The target is a DUF4358 domain-containing protein from a Clostridiales bacterium: MAACTQQAEIKPAQAVYDTLLEKLPFEELTLLDTAQTALLLELDEGMLGDTAAGLDASRYTPEAVIVINTKNQADLDAITQALKAYKGRLLEEYRGYRPDEMFKIEDAKVFTKGFQAVFVISKDASLAEQALKDIQK

The starting design is a 70-residue minibinder: MTPKQKELLRGFIIMSNTFLRKIQKHADKLENEGDKMSDKEIKLNMKLVIFYIEQHATFPEHQTKKFFNQ

Co-folded model of the target and the binder:
């Protein structure tokens, strides 16, 4: 273990994504590449670094896992705001469509550590938060 | 139709109309505000129109599978 490594290492987005899918019950997610993830969030693609994202394939649930690495705090702040805006759009969309799924969106939070943002919409937000904390140890 | 099929059809219609509204929103923004937009903003909104068309084309395949597997 290097004595000068006081800096936090950001885990690869795909590794975080894969572990979340191992720990949480999702059915089928459609993967998005970085360009598609940026469009989903209505952001410039250059703001996103290493990215791993999936949305429920049928859209019967709003379930999703989005992990975005970025290069600086300003981009992280913009990505966080975009994820919150996306959450807001889902709340508007699912209220009339699947009211019994709304709690999943309402309970979801944007988590950040270092220059990584994670947004998980799942059946159990407490389990998702704990899973993410375990990954980030 | 069975009650499950009726619910799936209702969901399909609502979600299809949601994507159509997203497509229309960005097309309208280009039409109504395009003269005031930067080239970057125009490109983003054109890409969003295309993106939502693609999403609209993709989700029905998955939902149709659910409908006919009832």

Two binder helices lie across the site. Helix 1 meets the target's Glu93 and Tyr97, helix 2 covers its Gln36, Leu39, Leu40 and Glu42, and both reach the target loop from Ala57 to Tyr60. Every structure and change in binding here is computed rather than measured.

Is this binder improved by R10Q? It appears so: predicted binding rises. Arg10 on binder helix 1 only grazes the target's Gly96 and Tyr97, and glutamine makes no lasting contact. The benefit may be indirect, since binder Phe19 now rests against target Arg59. This variant becomes the baseline.

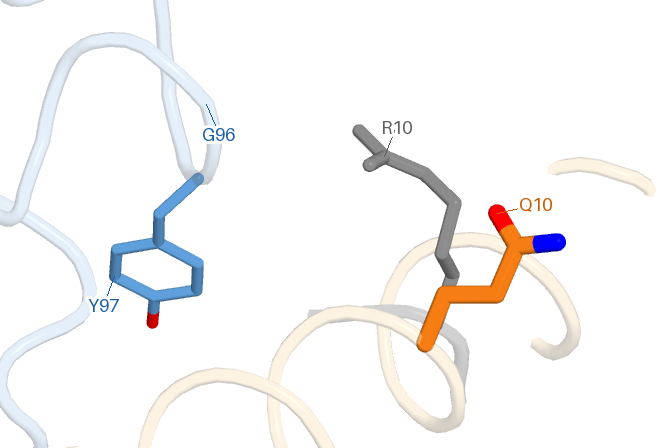
R10Q near target Gly96 and Tyr97, with the old side chain gray, the new one orange and target residues blue. Each close-up shows one of several predicted models, with close polar atoms joined by dashes; some don't hold up in repeat predictions, and the text doesn't count them.

If the binder carried F19Y, would it bind more strongly? No, it is predicted to weaken. The helix 1 ring trades packing against target Arg59 for a hydrogen bond, which may not repay the cost of taking the new hydroxyl out of water.

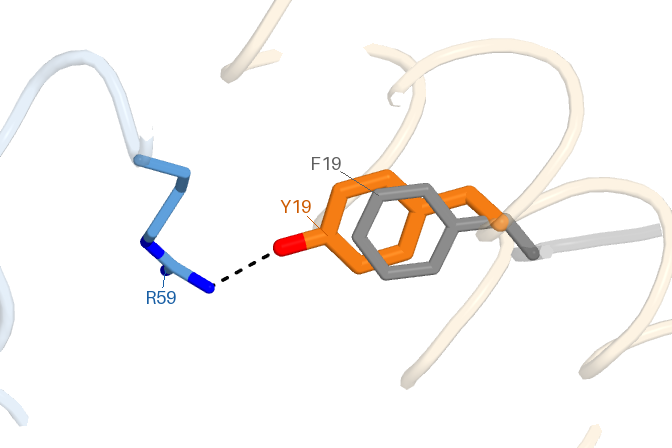
F19Y beside target Arg59.

Would dropping L8V+L48N mean missing a better binder? No, predicted binding is about the same, so the baseline stands. Valine on helix 1 still touches target Tyr60, while asparagine on helix 2 keeps target Leu39 but loses Glu42. New salt bridges elsewhere may offset the lost packing.

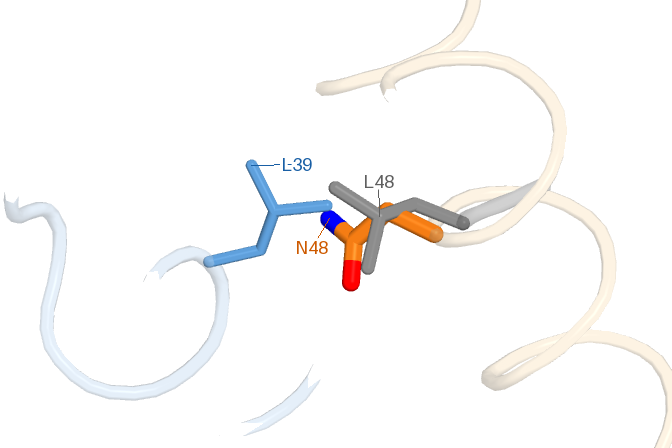
L48N beside target Leu39, with the old binder laid onto the new pose.

Does L8R+Q55R improve the binder? It appears not; predicted binding is far worse. In the baseline, binder Leu8 lies against target Tyr60, and binder Gln55 hydrogen-bonds to target Arg59. A new arginine could repel Arg59, but the variant cannot be placed reliably, and neither mutation can be singled out.

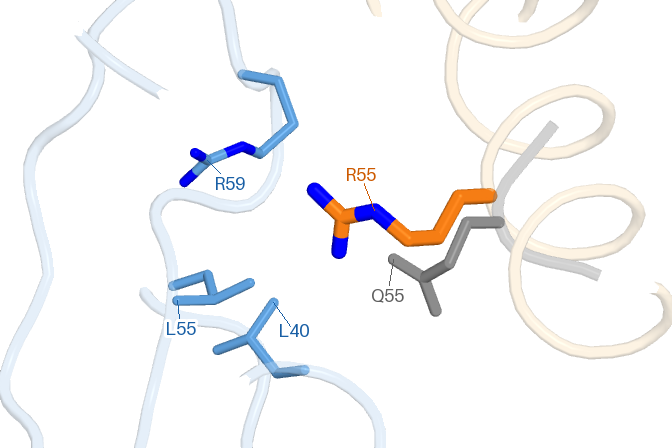
Q55R among target Leu40, Leu55 and Arg59.

With L48E, would binding get stronger? No, it is expected to weaken greatly. Binder Leu48 sits against the target's Leu39 and Glu42. The variant's position is uncertain, but a negative charge plausibly suits neither a hydrophobic neighbor nor an acidic one.

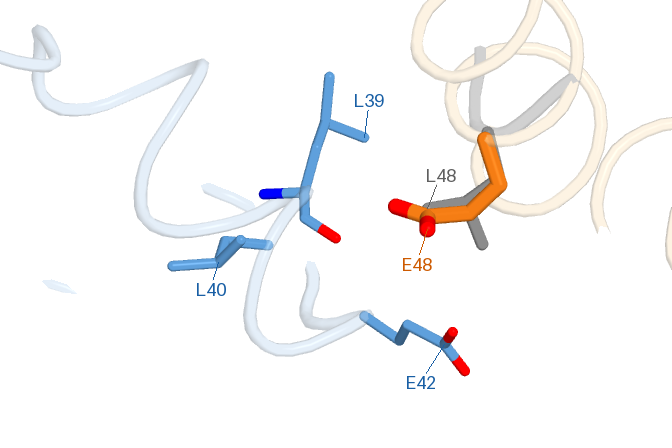
L48E laid onto the earlier design's pose, near target Leu39, Leu40 and Glu42.

Suppose we drop F19Y+A57I: do we miss a better binder? No, predicted binding declines. Binder Tyr19 again hydrogen-bonds to target Arg59 in place of packing, and position 57 on helix 2 makes no steady contact with either side chain. The result resembles F19Y alone, despite added packing elsewhere.

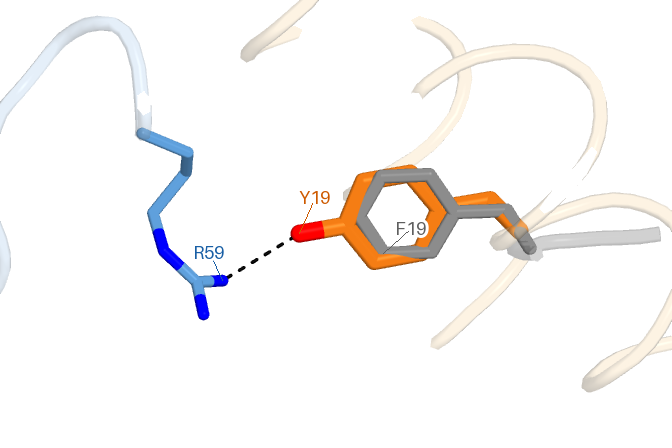
F19Y next to target Arg59.

Is the binder improved by K4Q+F51L? Apparently not; computed binding falls steeply, and no dependable complex emerges. Binder Lys4 donates a hydrogen bond to target Tyr60 in the baseline, while binder Phe51 spans target Gln36, Leu39 and Leu40. Leucine may cover that patch less well, though either mutation could contribute.

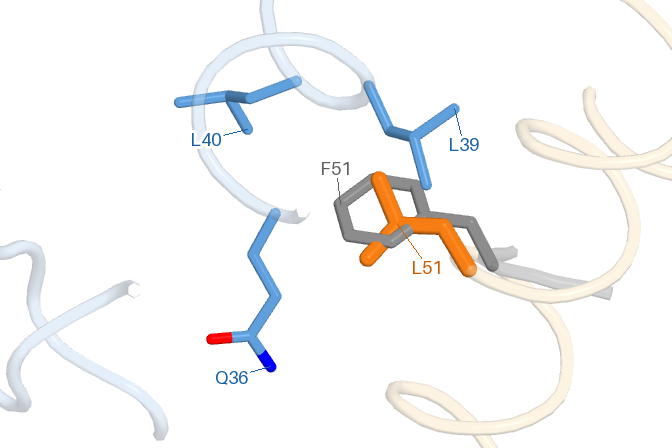
F51L laid onto the earlier design's pose, by target Gln36, Leu39 and Leu40.

Would a binder carrying K22I hold more tightly? No, it is predicted to bind far more weakly, with no trustworthy placement. Lys22 on helix 1 forms a salt bridge with target Glu93 while lying near the like-charged Arg89. Isoleucine removes attraction and repulsion together, so the attraction seems to matter more.

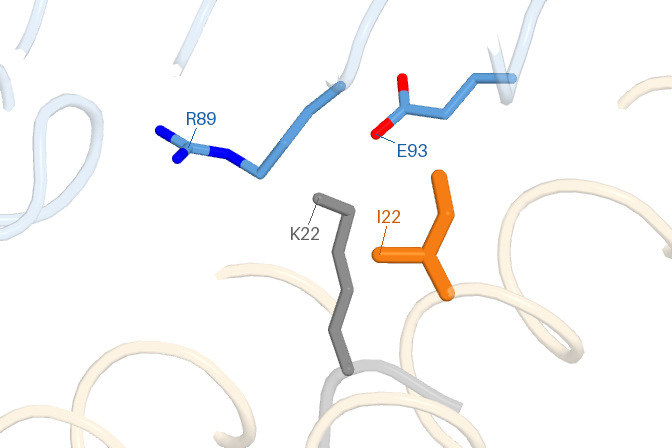
K22I near target Arg89 and Glu93.

Would leaving out L44Y+H62T cost us a better binder? No, modelled binding worsens. On helix 2, tyrosine turns a glancing contact into packing and backbone hydrogen bonds with target Glu42 and Leu43, and threonine keeps histidine's contacts with target Ala57 and Ser58. Packing lost by binder Phe19, Lys40 and Leu48 may outweigh the gains.

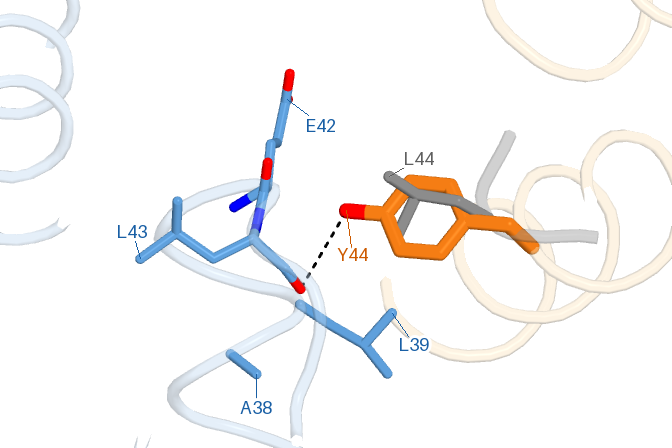
L44Y among target Ala38, Leu39, Glu42 and Leu43.

Does G11L+Q63F improve the binder? It appears so, by a large predicted margin. On helix 1, glycine hardly reaches target Tyr97, whereas leucine lies against both Tyr97 and Arg98. On helix 2, phenylalanine gives up glutamine's hydrogen bonds to target Tyr97 and the Ser58 backbone, and packs against Tyr60.

Burying more nonpolar surface is a likely reason, and leucine also favors a helix more than glycine does. The credit cannot be divided, and both mutations enter the baseline.

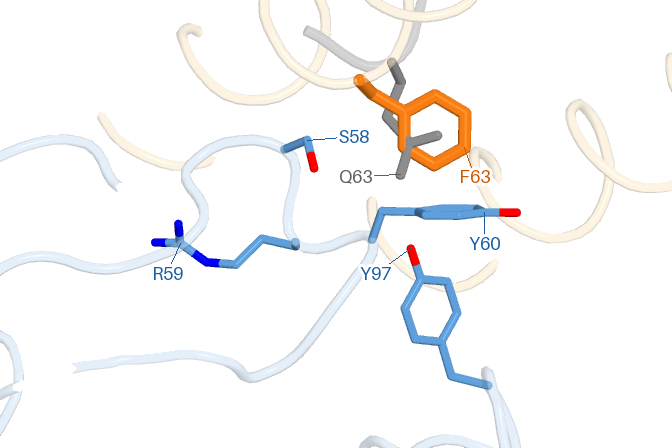
Q63F among target Ser58, Arg59, Tyr60 and Tyr97.

If the binder carried L8I, would binding strengthen? No, it is predicted to stay about the same. Binder Leu8 only brushes target Tyr60 in this baseline, so little seems lost when isoleucine lets go. Leucine stays.

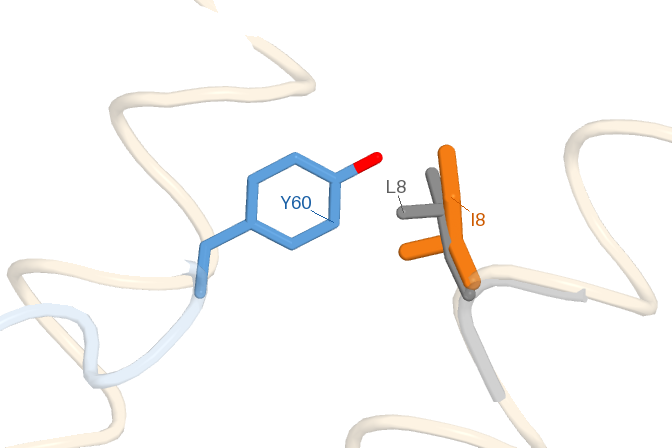
L8I beside target Tyr60.

Would passing over F19Y on this baseline mean missing a better binder? No, computed binding hardly changes, and phenylalanine stays. Tyrosine now packs against target Arg59 as phenylalanine does, although binder Gln55 loses its hydrogen bond there. The preserved packing may explain why the earlier penalty disappears.

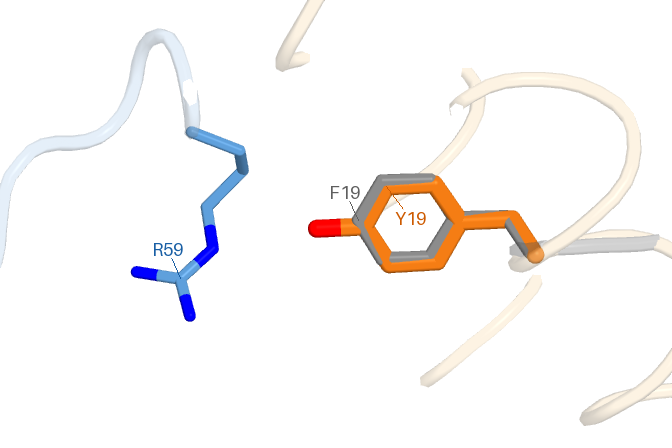
F19Y with target Arg59.

Is the binder improved by M15Q+L44F? It appears so; predicted binding strengthens. Glutamine on helix 1 keeps methionine's contacts with target Arg59 and Tyr97 and adds a hydrogen bond to Glu93. Phenylalanine on helix 2 extends leucine's contact with target Leu43 to Leu39 and Glu42. Binder His62 and Lys65 also engage target Glu28. Any of these could help, and both mutations join the baseline.

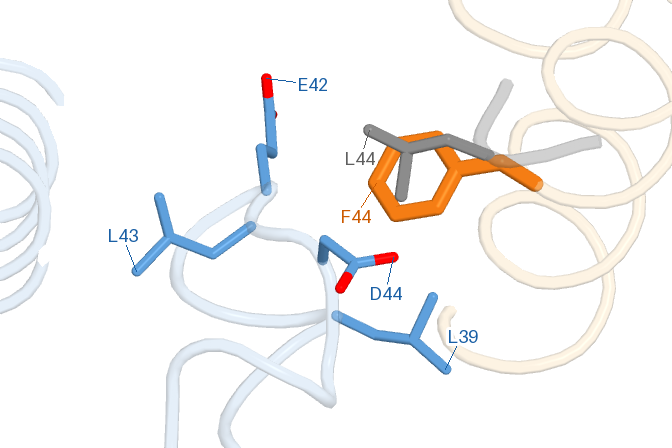
L44F among target Leu39, Glu42, Leu43 and Asp44.

Would Q15Y make binding stronger? No, it is expected to weaken instead. Tyrosine keeps glutamine's contacts with target Arg59, Glu93 and Tyr97 and adds Tyr94, so the local contacts do not explain the decline. Farther away, binder His62 loses its hydrogen bond to target Glu28, which may contribute.

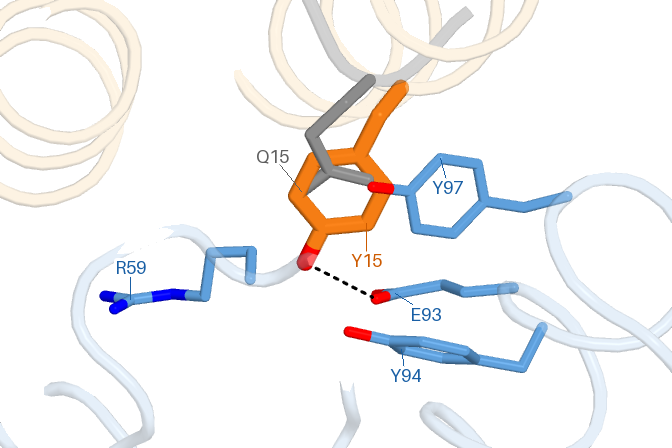
Q15Y among target Arg59, Glu93, Tyr94 and Tyr97.

If we set F59A+F63S aside, do we miss a better binder? No, predicted binding drops sharply. On helix 2, alanine still touches target Arg59, and serine loses target Ser58 but keeps Tyr60, adding a hydrogen bond. Binder Leu11 also slips off target Tyr97. Small side chains probably bury much less surface than the rings they replace.

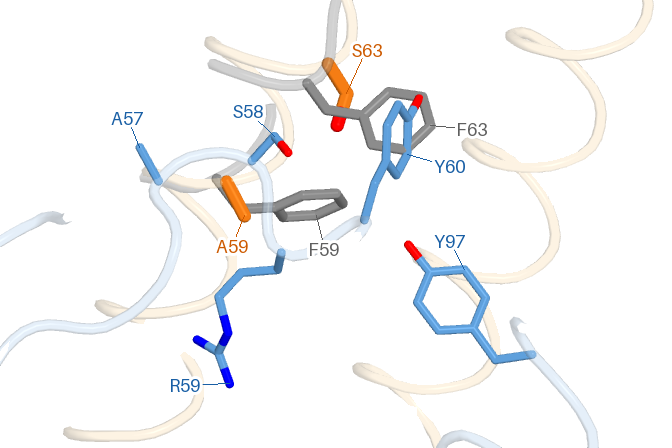
F63S and F59A near target Ala57, Ser58, Arg59, Tyr60 and Tyr97.

Does F51N+F63S improve the binder? It appears not; modelled binding is far worse, and the docking is unreliable. The mutations remove one ring from target Gln36, Leu39 and Leu40 and another from target Ser58 and Tyr60. Small polar replacements presumably leave both patches poorly covered.

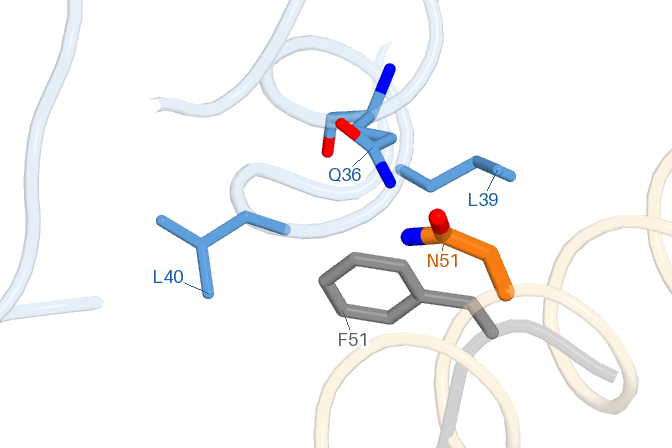
F51N laid onto the earlier design's pose, by target Gln36, Leu39 and Leu40.

With F19M+F51V, would the binder hold more strongly? No, a large loss is predicted, without a credible bound arrangement. Both replacements are hydrophobic, suggesting that size and shape also matter against target Arg59, the target patch around Leu39, or both.

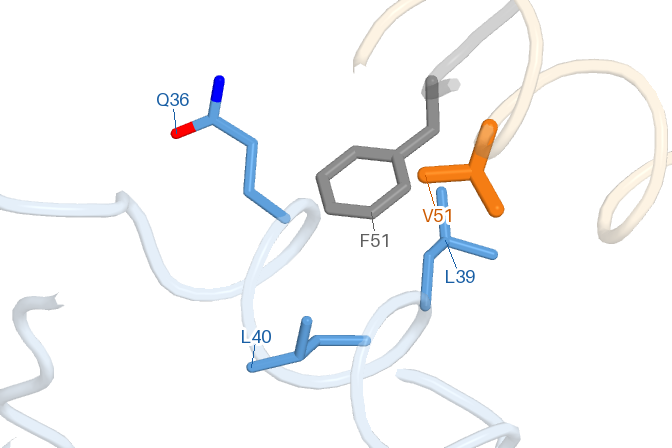
F51V near target Gln36, Leu39 and Leu40.

Would omitting K22L+Q55F mean missing a better binder? No, computed binding is much weaker. Leucine trades the salt bridge to target Glu93 for contact with Arg89, and phenylalanine trades the hydrogen bond to target Arg59 for contact with target Leu32 and Leu55. The new packing apparently cannot replace those polar links, which fits the result for K22I.

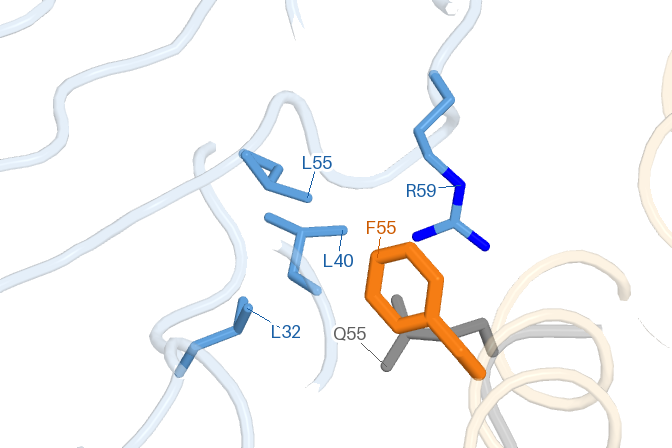
Q55F among target Leu32, Leu40, Leu55 and Arg59.

Is the binder improved by F51T? It appears not; predicted binding falls a long way. Threonine keeps target Leu39 but loses Gln36 and Leu40, and binder Lys40, Phe44 and Gln55 also lose contacts. As a lone mutation, it suggests that the ring both covers this patch and helps seat helix 2.

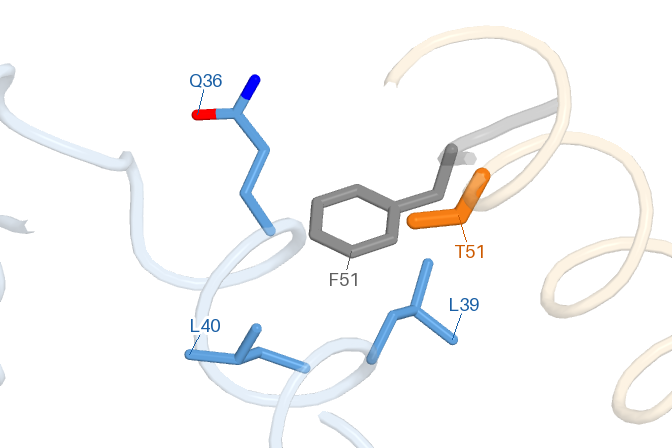
F51T near target Gln36, Leu39 and Leu40.

The best design carries R10Q+G11L+M15Q+L44F+Q63F, has a confidently modelled interface, and is predicted to bind far better than the start: MTPKQKELLQLFIIQSNTFLRKIQKHADKLENEGDKMSDKEIKFNMKLVIFYIEQHATFPEHFTKKFFNQ

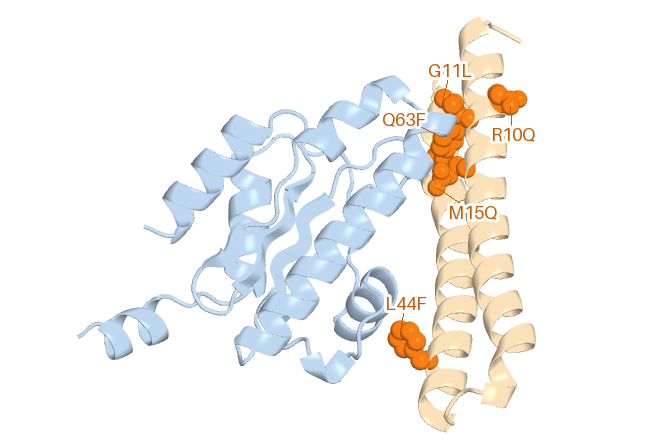
The final complex, with the target pale blue, the binder pale orange and side chains that differ from the start as orange spheres.

What, then, does this target want? The predictions favor broad hydrophobic side chains, most clearly binder Phe51 over target Gln36, Leu39 and Leu40. They favor binder Leu11 and Phe63 as a pair, facing target Tyr97 and Tyr60. Binder Gln15 and Phe44 are likewise favored together, one hydrogen-bonding to target Glu93 and the other covering target Leu39, Glu42 and Leu43. Binder Lys22 is best kept as a positive partner for target Glu93. Glutamine is preferred to arginine at binder position 10 and, less certainly, is worth keeping at 55, facing target Arg59.

On the binder, the predictions argue against shrinking Phe51, removing the rings at 59 and 63 together, or placing an acid at 48, a hydrophobic residue at 22 or tyrosine at 15. Tyrosine at 19 is neutral at best, while modest hydrophobic swaps at 8 seem tolerated.